The target was a bacterial large polyvalent protein associated domain-containing protein.

Target sequence: MAYVSKERKAAVVPNIKKVLKKYGVKGTVKVEHHATLCVTLRKIPVGLFPENQTREESHRDVNVYHIDTHYQDRARDFLSELLDAMKGEEWYDRSDAQYDHFDTAWYNSIRIGEWNKAPELV

Starting minibinder sequence: NKRRKILEDILFLLMKIHHKTDNIFKFLIENASGKDKEELKKLQKDVDSAIDDAKDFVRKQMA

Folding the sequences together gives this model.
């Protein structure tokens, strides 16, 4: 059963903050539903993402399973590094759909802004 | 409050569904070829879009 403890969050927060700082991004880290590690991007440098991905009408959730095909260039590099930091050394996915087995350590969620507010472009 | 808890539970279920569907499509696509593989990739995009739309709706209700 997916679960993320306070200790697991604390273990990955430093590296998450490093990646955010490397790319000039401000964001928050929280645990949702005891099972999802969520990073919300609140301030993003102009030019890191295409404008159509940071507007009010854009989808907020990043598809963490398809970063390579949905994002390009520095955005792709940033999101890939951020997701790696969120996983750290203790994340796993031991799922095997062939045998109807689904087992992941915890869920990872990355959001570009809030539900009612696009991220601030800096 | 009960309304927010229900919405949080639904959002959690959507996260589980997305993880399962990603694993299912990964398996099916890996074992498909030619036209079937391309059709499965298209269906995966449709499922992912529907899940994203559902998550957006739930998050808007939580605010």
């Amino acid at each position: 059963m997916a679960y993320v403890s306070k200790e697991r969050k604390a273990a990955v927060v430093p590296n998450i903050k490093k990646v955010l700082k490397k790319y000039g991004v401000k964001g928050t880290v929280k645990v949702e539903h005891h099972a999802t590690l969520c990073v919300t991007l609140r301030k993003i440098p102009v030019g890191l993402f295409p404008e159509n991905q940071t507007r009010e009408e854009s989808h907020r959730d990043v598809n963490v399973y398809h970063i390579d095909t949905h994002y390009q260039d520095r955005a792709r590099d940033f999101l890939s590094e951020l997701l790696d930091a969120m996983k750290g050394e203790e994340w796993y996915d031991r799922s095997d759909a062939q045998y109807d087995h689904f087992d992941t350590a915890w869920y990872n969620s990355i959001r570009i802004g809030e539900w009612n507010k696009a991220p601030e472009l800096v | 409050n009960k309304r927010r808890k229900i919405l949080e539970d639904i959002l959690f279920l959507l996260m589980k569904i997305h993880h399962k569907t990603d694993n299912i499509f990964k398996f099916l696509i890996e074992n498909a070829s030619g036209k079937d593989k391309e059709e499965l990739k298209k269906l995966q995009k449709d499922v992912d879009s529907a899940i994203d739309d559902a998550k957006d709706f739930v998050r808007k209700q939580m605010a």

Nothing here was measured; every structure and outcome is a prediction.

The first candidate, M15E+I24R+A63G, ranked level with the starting binder, which remained the running best. In helix 1, E15 lay against target Y107 as methionine had, while R24 kept the contact with target F102 and added a salt bridge to target D100. At the binder's tail, G63 let go of target W115. Gain and loss may have cancelled.

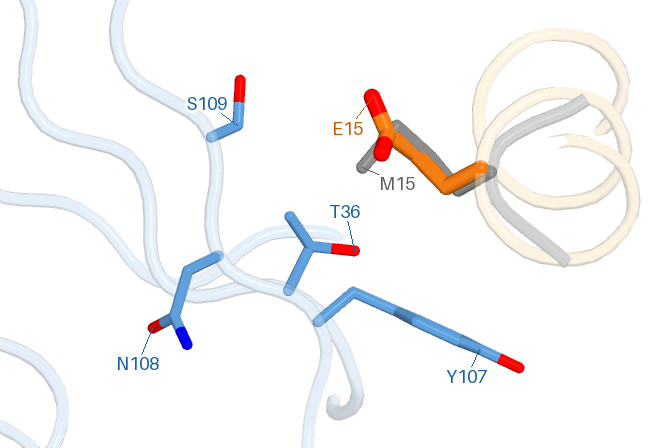
M15E near target T36, Y107, N108 and S109, with the old side chain gray, the new one orange and target residues blue. In every panel, a dashed line is a polar contact in that particular model; the text follows the consensus of the predictions, so the two can differ.

E8G+D22S+D48I came out far behind in the prediction. G8 kept only a backbone hydrogen bond to target H33, and S22 still met target Y65. In helix 2, I48 touched target H66 but, having no polar side-chain atoms, lost aspartate's hydrogen bond to target N63, one plausible cost.

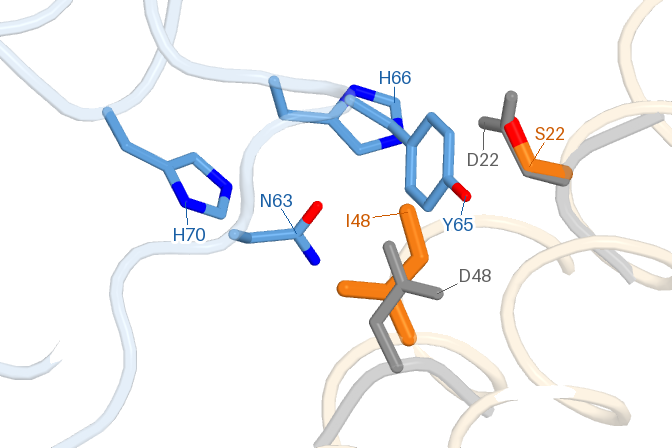
D48I and D22S with target N63, Y65, H66 and H70.

L11S ranked higher and became the running best. In helix 1, leucine had only grazed target E32, and serine made no lasting contact. Elsewhere, binder D52 gained a hydrogen bond to target N63, while binder Q44 lost one to target H66. A small, neutral side chain may suit this polar rim, although direct contacts did not explain the gain.

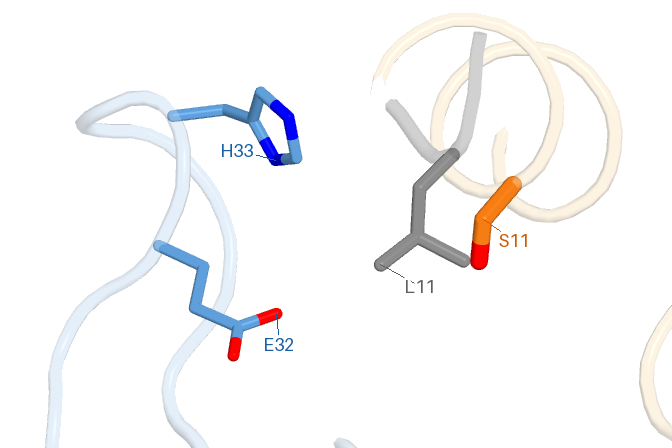
L11S beside target E32 and H33.

The predicted effect of E8K+H18N+N23D was strongly negative. In the running best, binder E8 met target H33, binder H18 rested on target Y65, and binder N23 hydrogen-bonded to target D93. The candidate could not be placed reliably on the target, so repulsion between its D23 and target D93 was only a possibility.

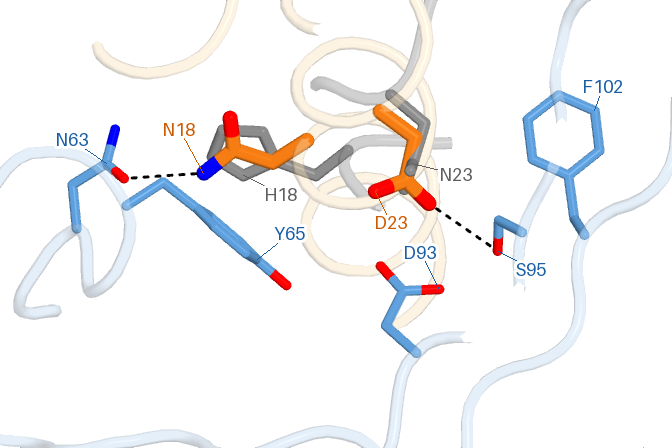
N23D and H18N with target N63, Y65, D93, S95 and F102.

F12L+M15E+H18N ranked much lower. Binder F12 had spanned target H33, A35 and Y107, whereas leucine reached only Y107. Binder E15 and N18 kept their positions' partners, but binder D48 and D52 lost their hydrogen bonds to target N63, suggesting that changes in helix 1 had disturbed the seating of helix 2.

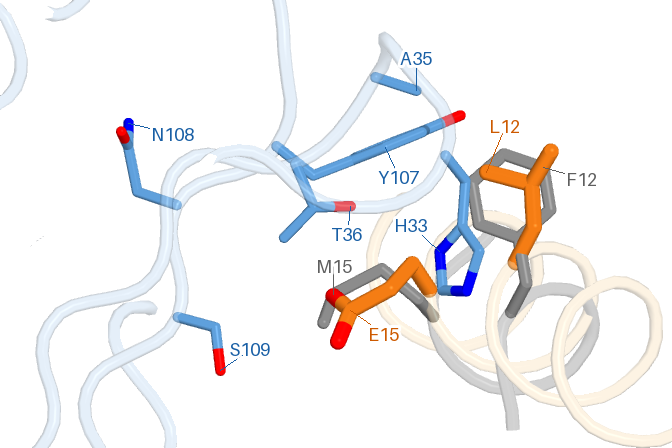
F12L and M15E with target H33, A35, T36, Y107, N108 and S109.

K16R+F27Y+D52N was predicted to be harmful. Binder R16 stayed on target Y107, and binder Y27 on target A97 and Q98. Position 52 exchanged hydrogen bonds with target R60 and N63 for one to the backbone of target D61. This was the clearest rearrangement, but not necessarily the cause.

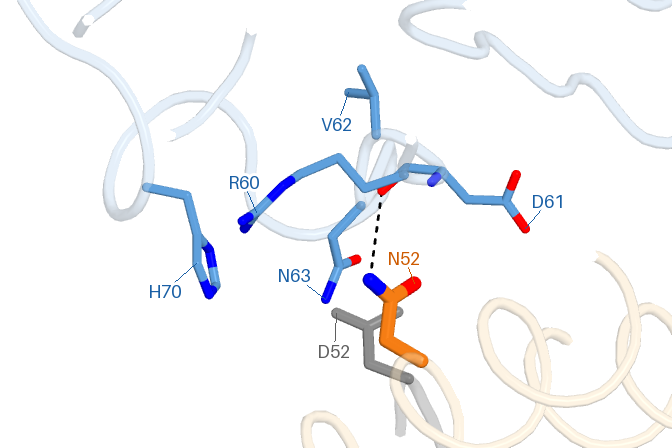
D52N among target R60, D61, V62, N63 and H70.

F12L+T21S+N23V came out ahead in the prediction and joined L11S in the running best. V23 gave up asparagine's hydrogen bond to target D93 but added target A97 to its contacts with S95 and F102, a patch that plausibly suits a compact nonpolar group. L12 touched target H33 and Y107, losing A35, and position 21 stayed off the interface. F12L had now appeared in both a loss and a gain, showing how little a group's outcome says about one member.

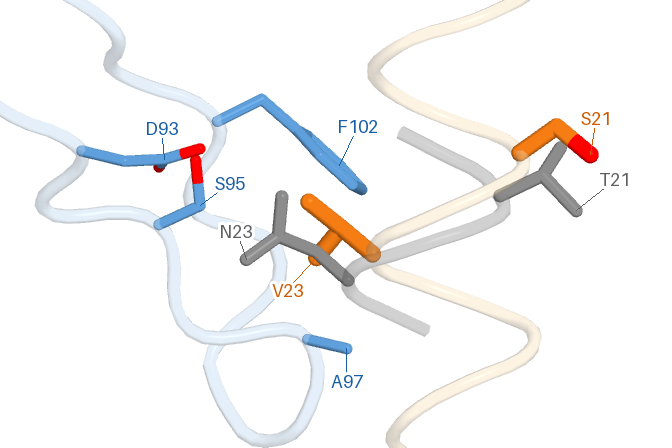
N23V and T21S with target D93, S95, A97 and F102.

L12V+D22V+R59Q was expected to reduce affinity sharply. The shorter V12 no longer reached target Y107, while V22 still lay on target Y65. Near the end of helix 2, neutral Q59 could not keep arginine's salt bridge to target D61. Lost packing and altered charge may both have contributed.

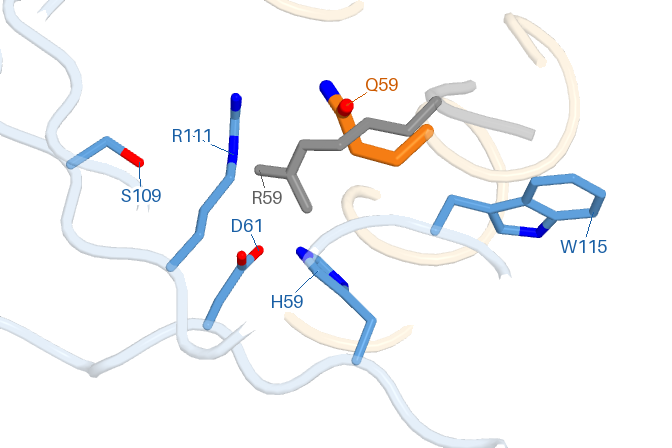
R59Q with target H59, D61, S109, R111 and W115.

For E8A+L12P+D52E, the predicted effect was negative. A8 merely brushed target H33, P12 lost target Y107, and E52 scarcely met target D61, whose charge had been close to the original aspartate. Proline lacks the backbone hydrogen that a helix uses for bonding, so it may also have strained helix 1.

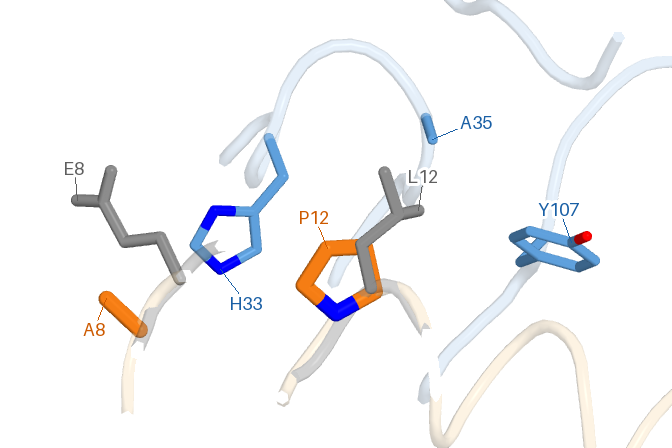
L12P and E8A near target H33, A35 and Y107.

S11D+K16W+H18I ranked far lower. D11 gained a hydrogen bond to target H33 but brought a negative charge beside target E32. The bulky W16 largely lost lysine's contact with target Y107, while I18 remained on target Y65. Repulsion and poorer fit may have outweighed the new bond.

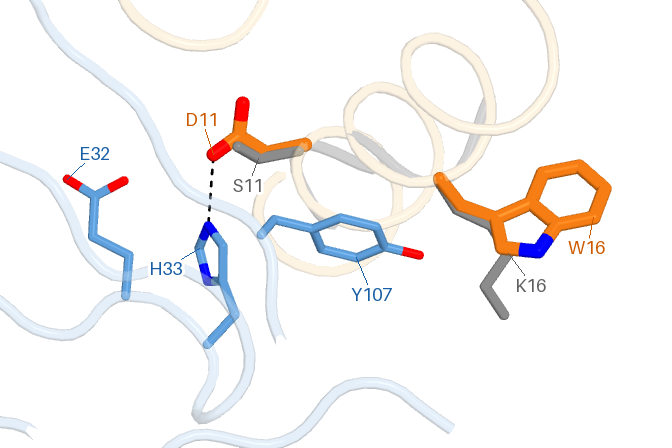
S11D and K16W with target E32, H33 and Y107.

L12N+H18F+D48Y was predicted to be very harmful. N12 hydrogen-bonded to target H33 but left target Y107. F18 touched target N63 as well as Y65, and Y48 moved its position's hydrogen bond from target N63 to H66. Added contacts did not ensure a better fit; the larger rings may have crowded this polar surface.

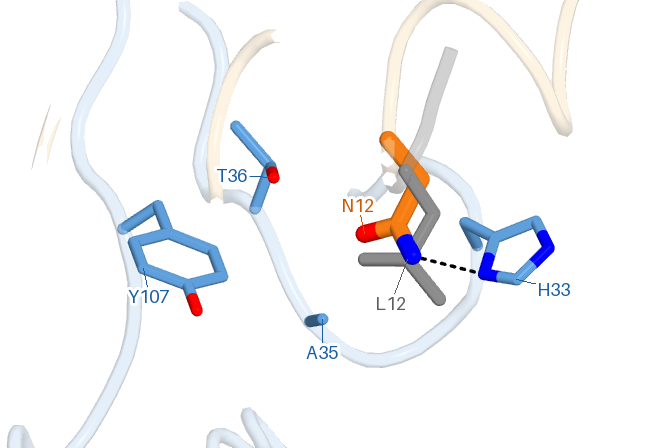
L12N with target H33, A35, T36 and Y107.

With H19F+D22K+F27V, the binder fell far behind in the prediction, and no trustworthy bound arrangement emerged. Binder H19 had sat among target Y65, T104 and Y107 while hydrogen-bonding to target D93 and S95, bonds that phenylalanine's ring cannot make. Reversing the charge beside target Y65, or removing the ring from target A97 and Q98, could also have mattered.

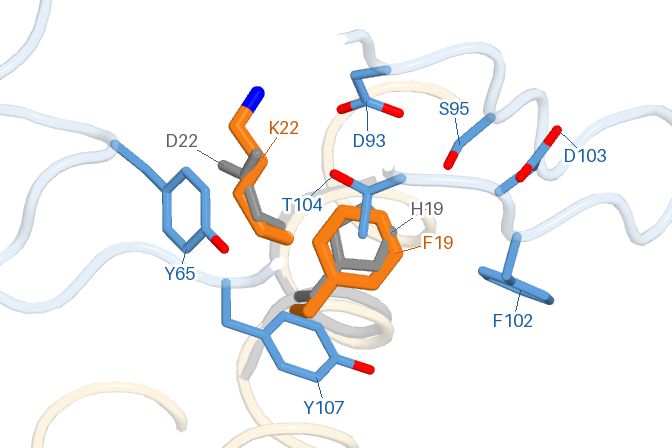
H19F and D22K with target Y65, D93, S95, F102, D103, T104 and Y107.

E8R+D52H+D53N was predicted to be harmless, but was not carried forward. R8 lay against target H33 as glutamate had, H52 traded a like-charge pairing with target D61 for contact with target S58, and position 53 still had no steady partner. A negative charge at these binder positions seemed dispensable.

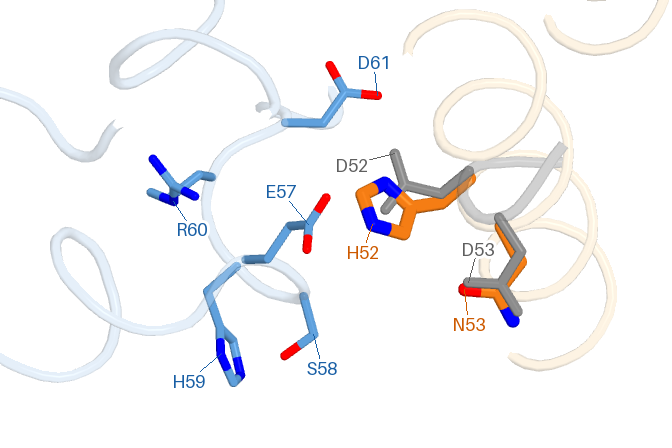
D52H and D53N near target E57, S58, H59, R60 and D61.

Q44R ranked lower. In helix 2, glutamine had hydrogen-bonded to target H66, which arginine hardly touched, and binder H19 lost contact with target Y65. The long, charged side chain may have fitted poorly. The missing bond was an incomplete explanation, since L11S had improved the design while losing it too.

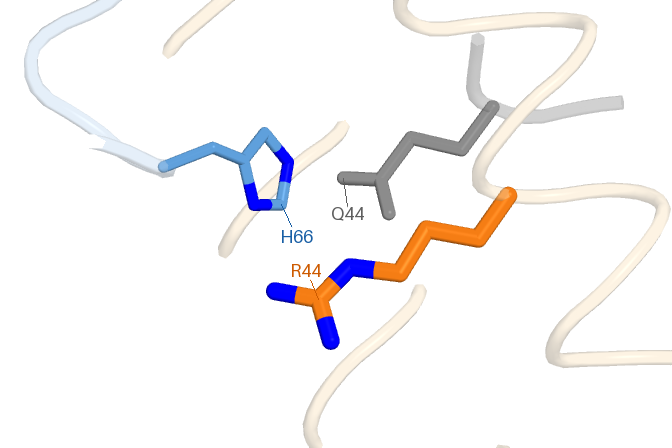
Q44R beside target H66.

K45L+D48S+S49D was expected to enhance affinity and became the running best. Binder positions 45 and 49 had lacked steady partners; now L45 rested on target H66 and T69, and D49 hydrogen-bonded to target N63 and H70. S48 preserved the bond to target N63. The broader footprint of helix 2 probably helped, even though binder R59 lost its salt bridge to target D61.

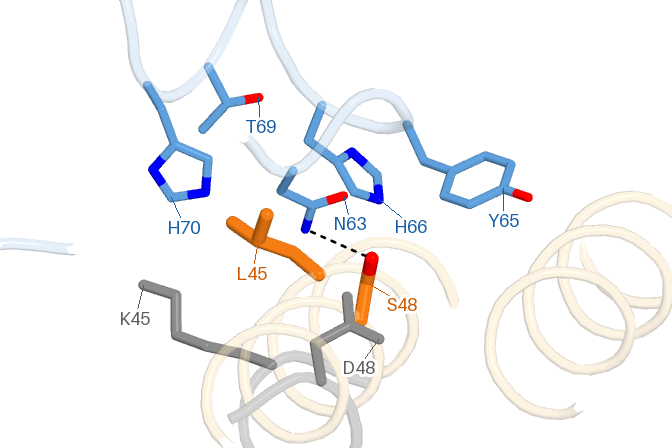
D48S and K45L with target N63, Y65, H66, T69 and H70.

The predicted effect of D52M was neutral, so the running best stood. Methionine removed the like charge beside target D61 and added target V62 to its contacts. Binder R59 regained its salt bridge, but binder D56 exchanged a hydrogen bond to the backbone of target D61 for a close approach to its charge, perhaps offsetting the benefit.

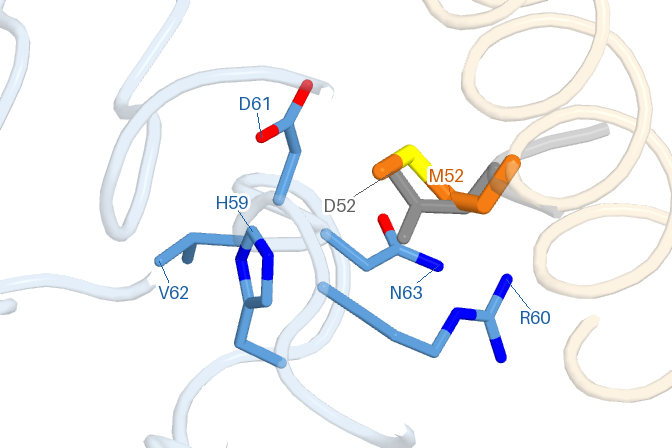
D52M among target H59, R60, D61, V62 and N63.

L13S+K35A+D52M ranked about the same as the running best and was not kept. M52 again lay against target D61, V62 and N63. Binder positions 13 and 35 had no stable target contact before or after, consistent with their apparent tolerance.

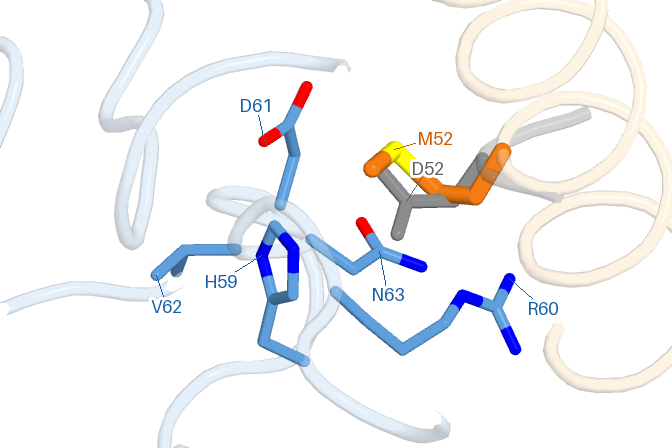
D52M in this candidate, with target H59, R60, D61, V62 and N63.

H18T+V23T+M62W had a strongly negative predicted effect. Both threonines kept their positions' partners, though T23 put a hydroxyl near target A97 and F102. At the end of helix 2, W62 settled on target W115 and N116, where methionine had only skimmed W115. Binder L45 lost target H66 and binder H19 lost target F102, suggesting that the wider interface had shifted.

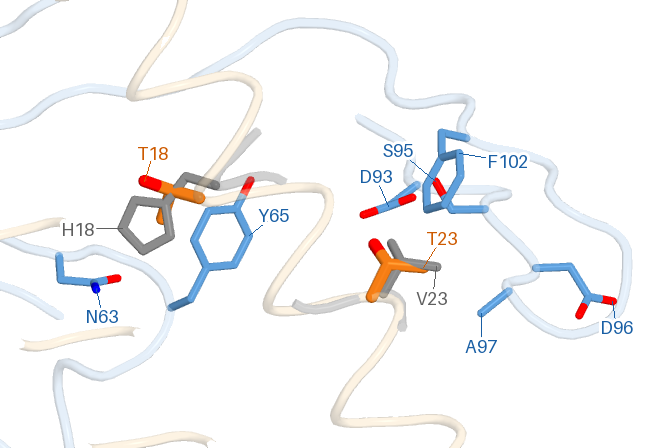
V23T and H18T with target N63, Y65, D93, S95, D96, A97 and F102.

The best design overall carried L11S+F12L+T21S+N23V+K45L+D48S+S49D. It ranked far higher than the start, and its interface was predicted with confidence.

Final sequence: NKRRKILEDISLLLMKIHHKSDVIFKFLIENASGKDKEELKKLQLDVSDAIDDAKDFVRKQMA

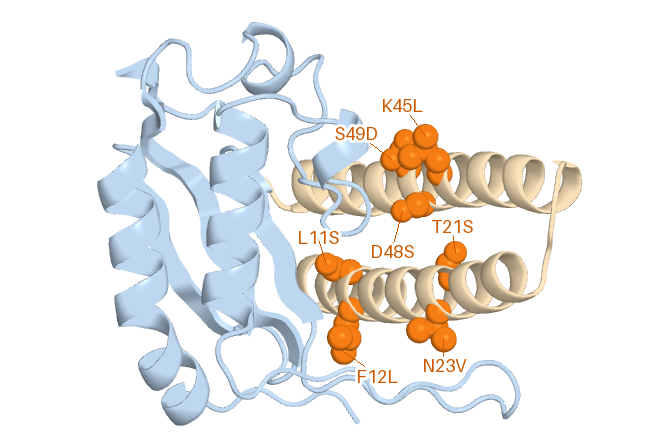
The final complex, with the target pale blue, the binder pale orange and side chains that differ from the start as orange spheres.

Against this target, the predictions favor a first helix that combines packing with well-placed polar groups: H19 bonding to target D93 and S95, M15 and K16 lying along target Y107, and nonpolar V23, I24 and F27 covering the patch around target A97, Q98 and F102. They favor small, neutral serine at binder position 11 and leucine or phenylalanine at 12. Binder H18 and D22, both against target Y65, appear worth keeping: every candidate replacing either ranked far lower, although neither was changed alone.

On helix 2, the predictions favor Q44 and a nonpolar residue at 45 against target H66, with short hydrogen-bonding side chains at 48 and 49 facing target N63. They argue against arginine at binder position 44 and, less certainly because the changes came in groups, against bulky residues at 48, an acid at 11, valine, proline or asparagine at 12, and a ring at 19 that cannot form hydrogen bonds.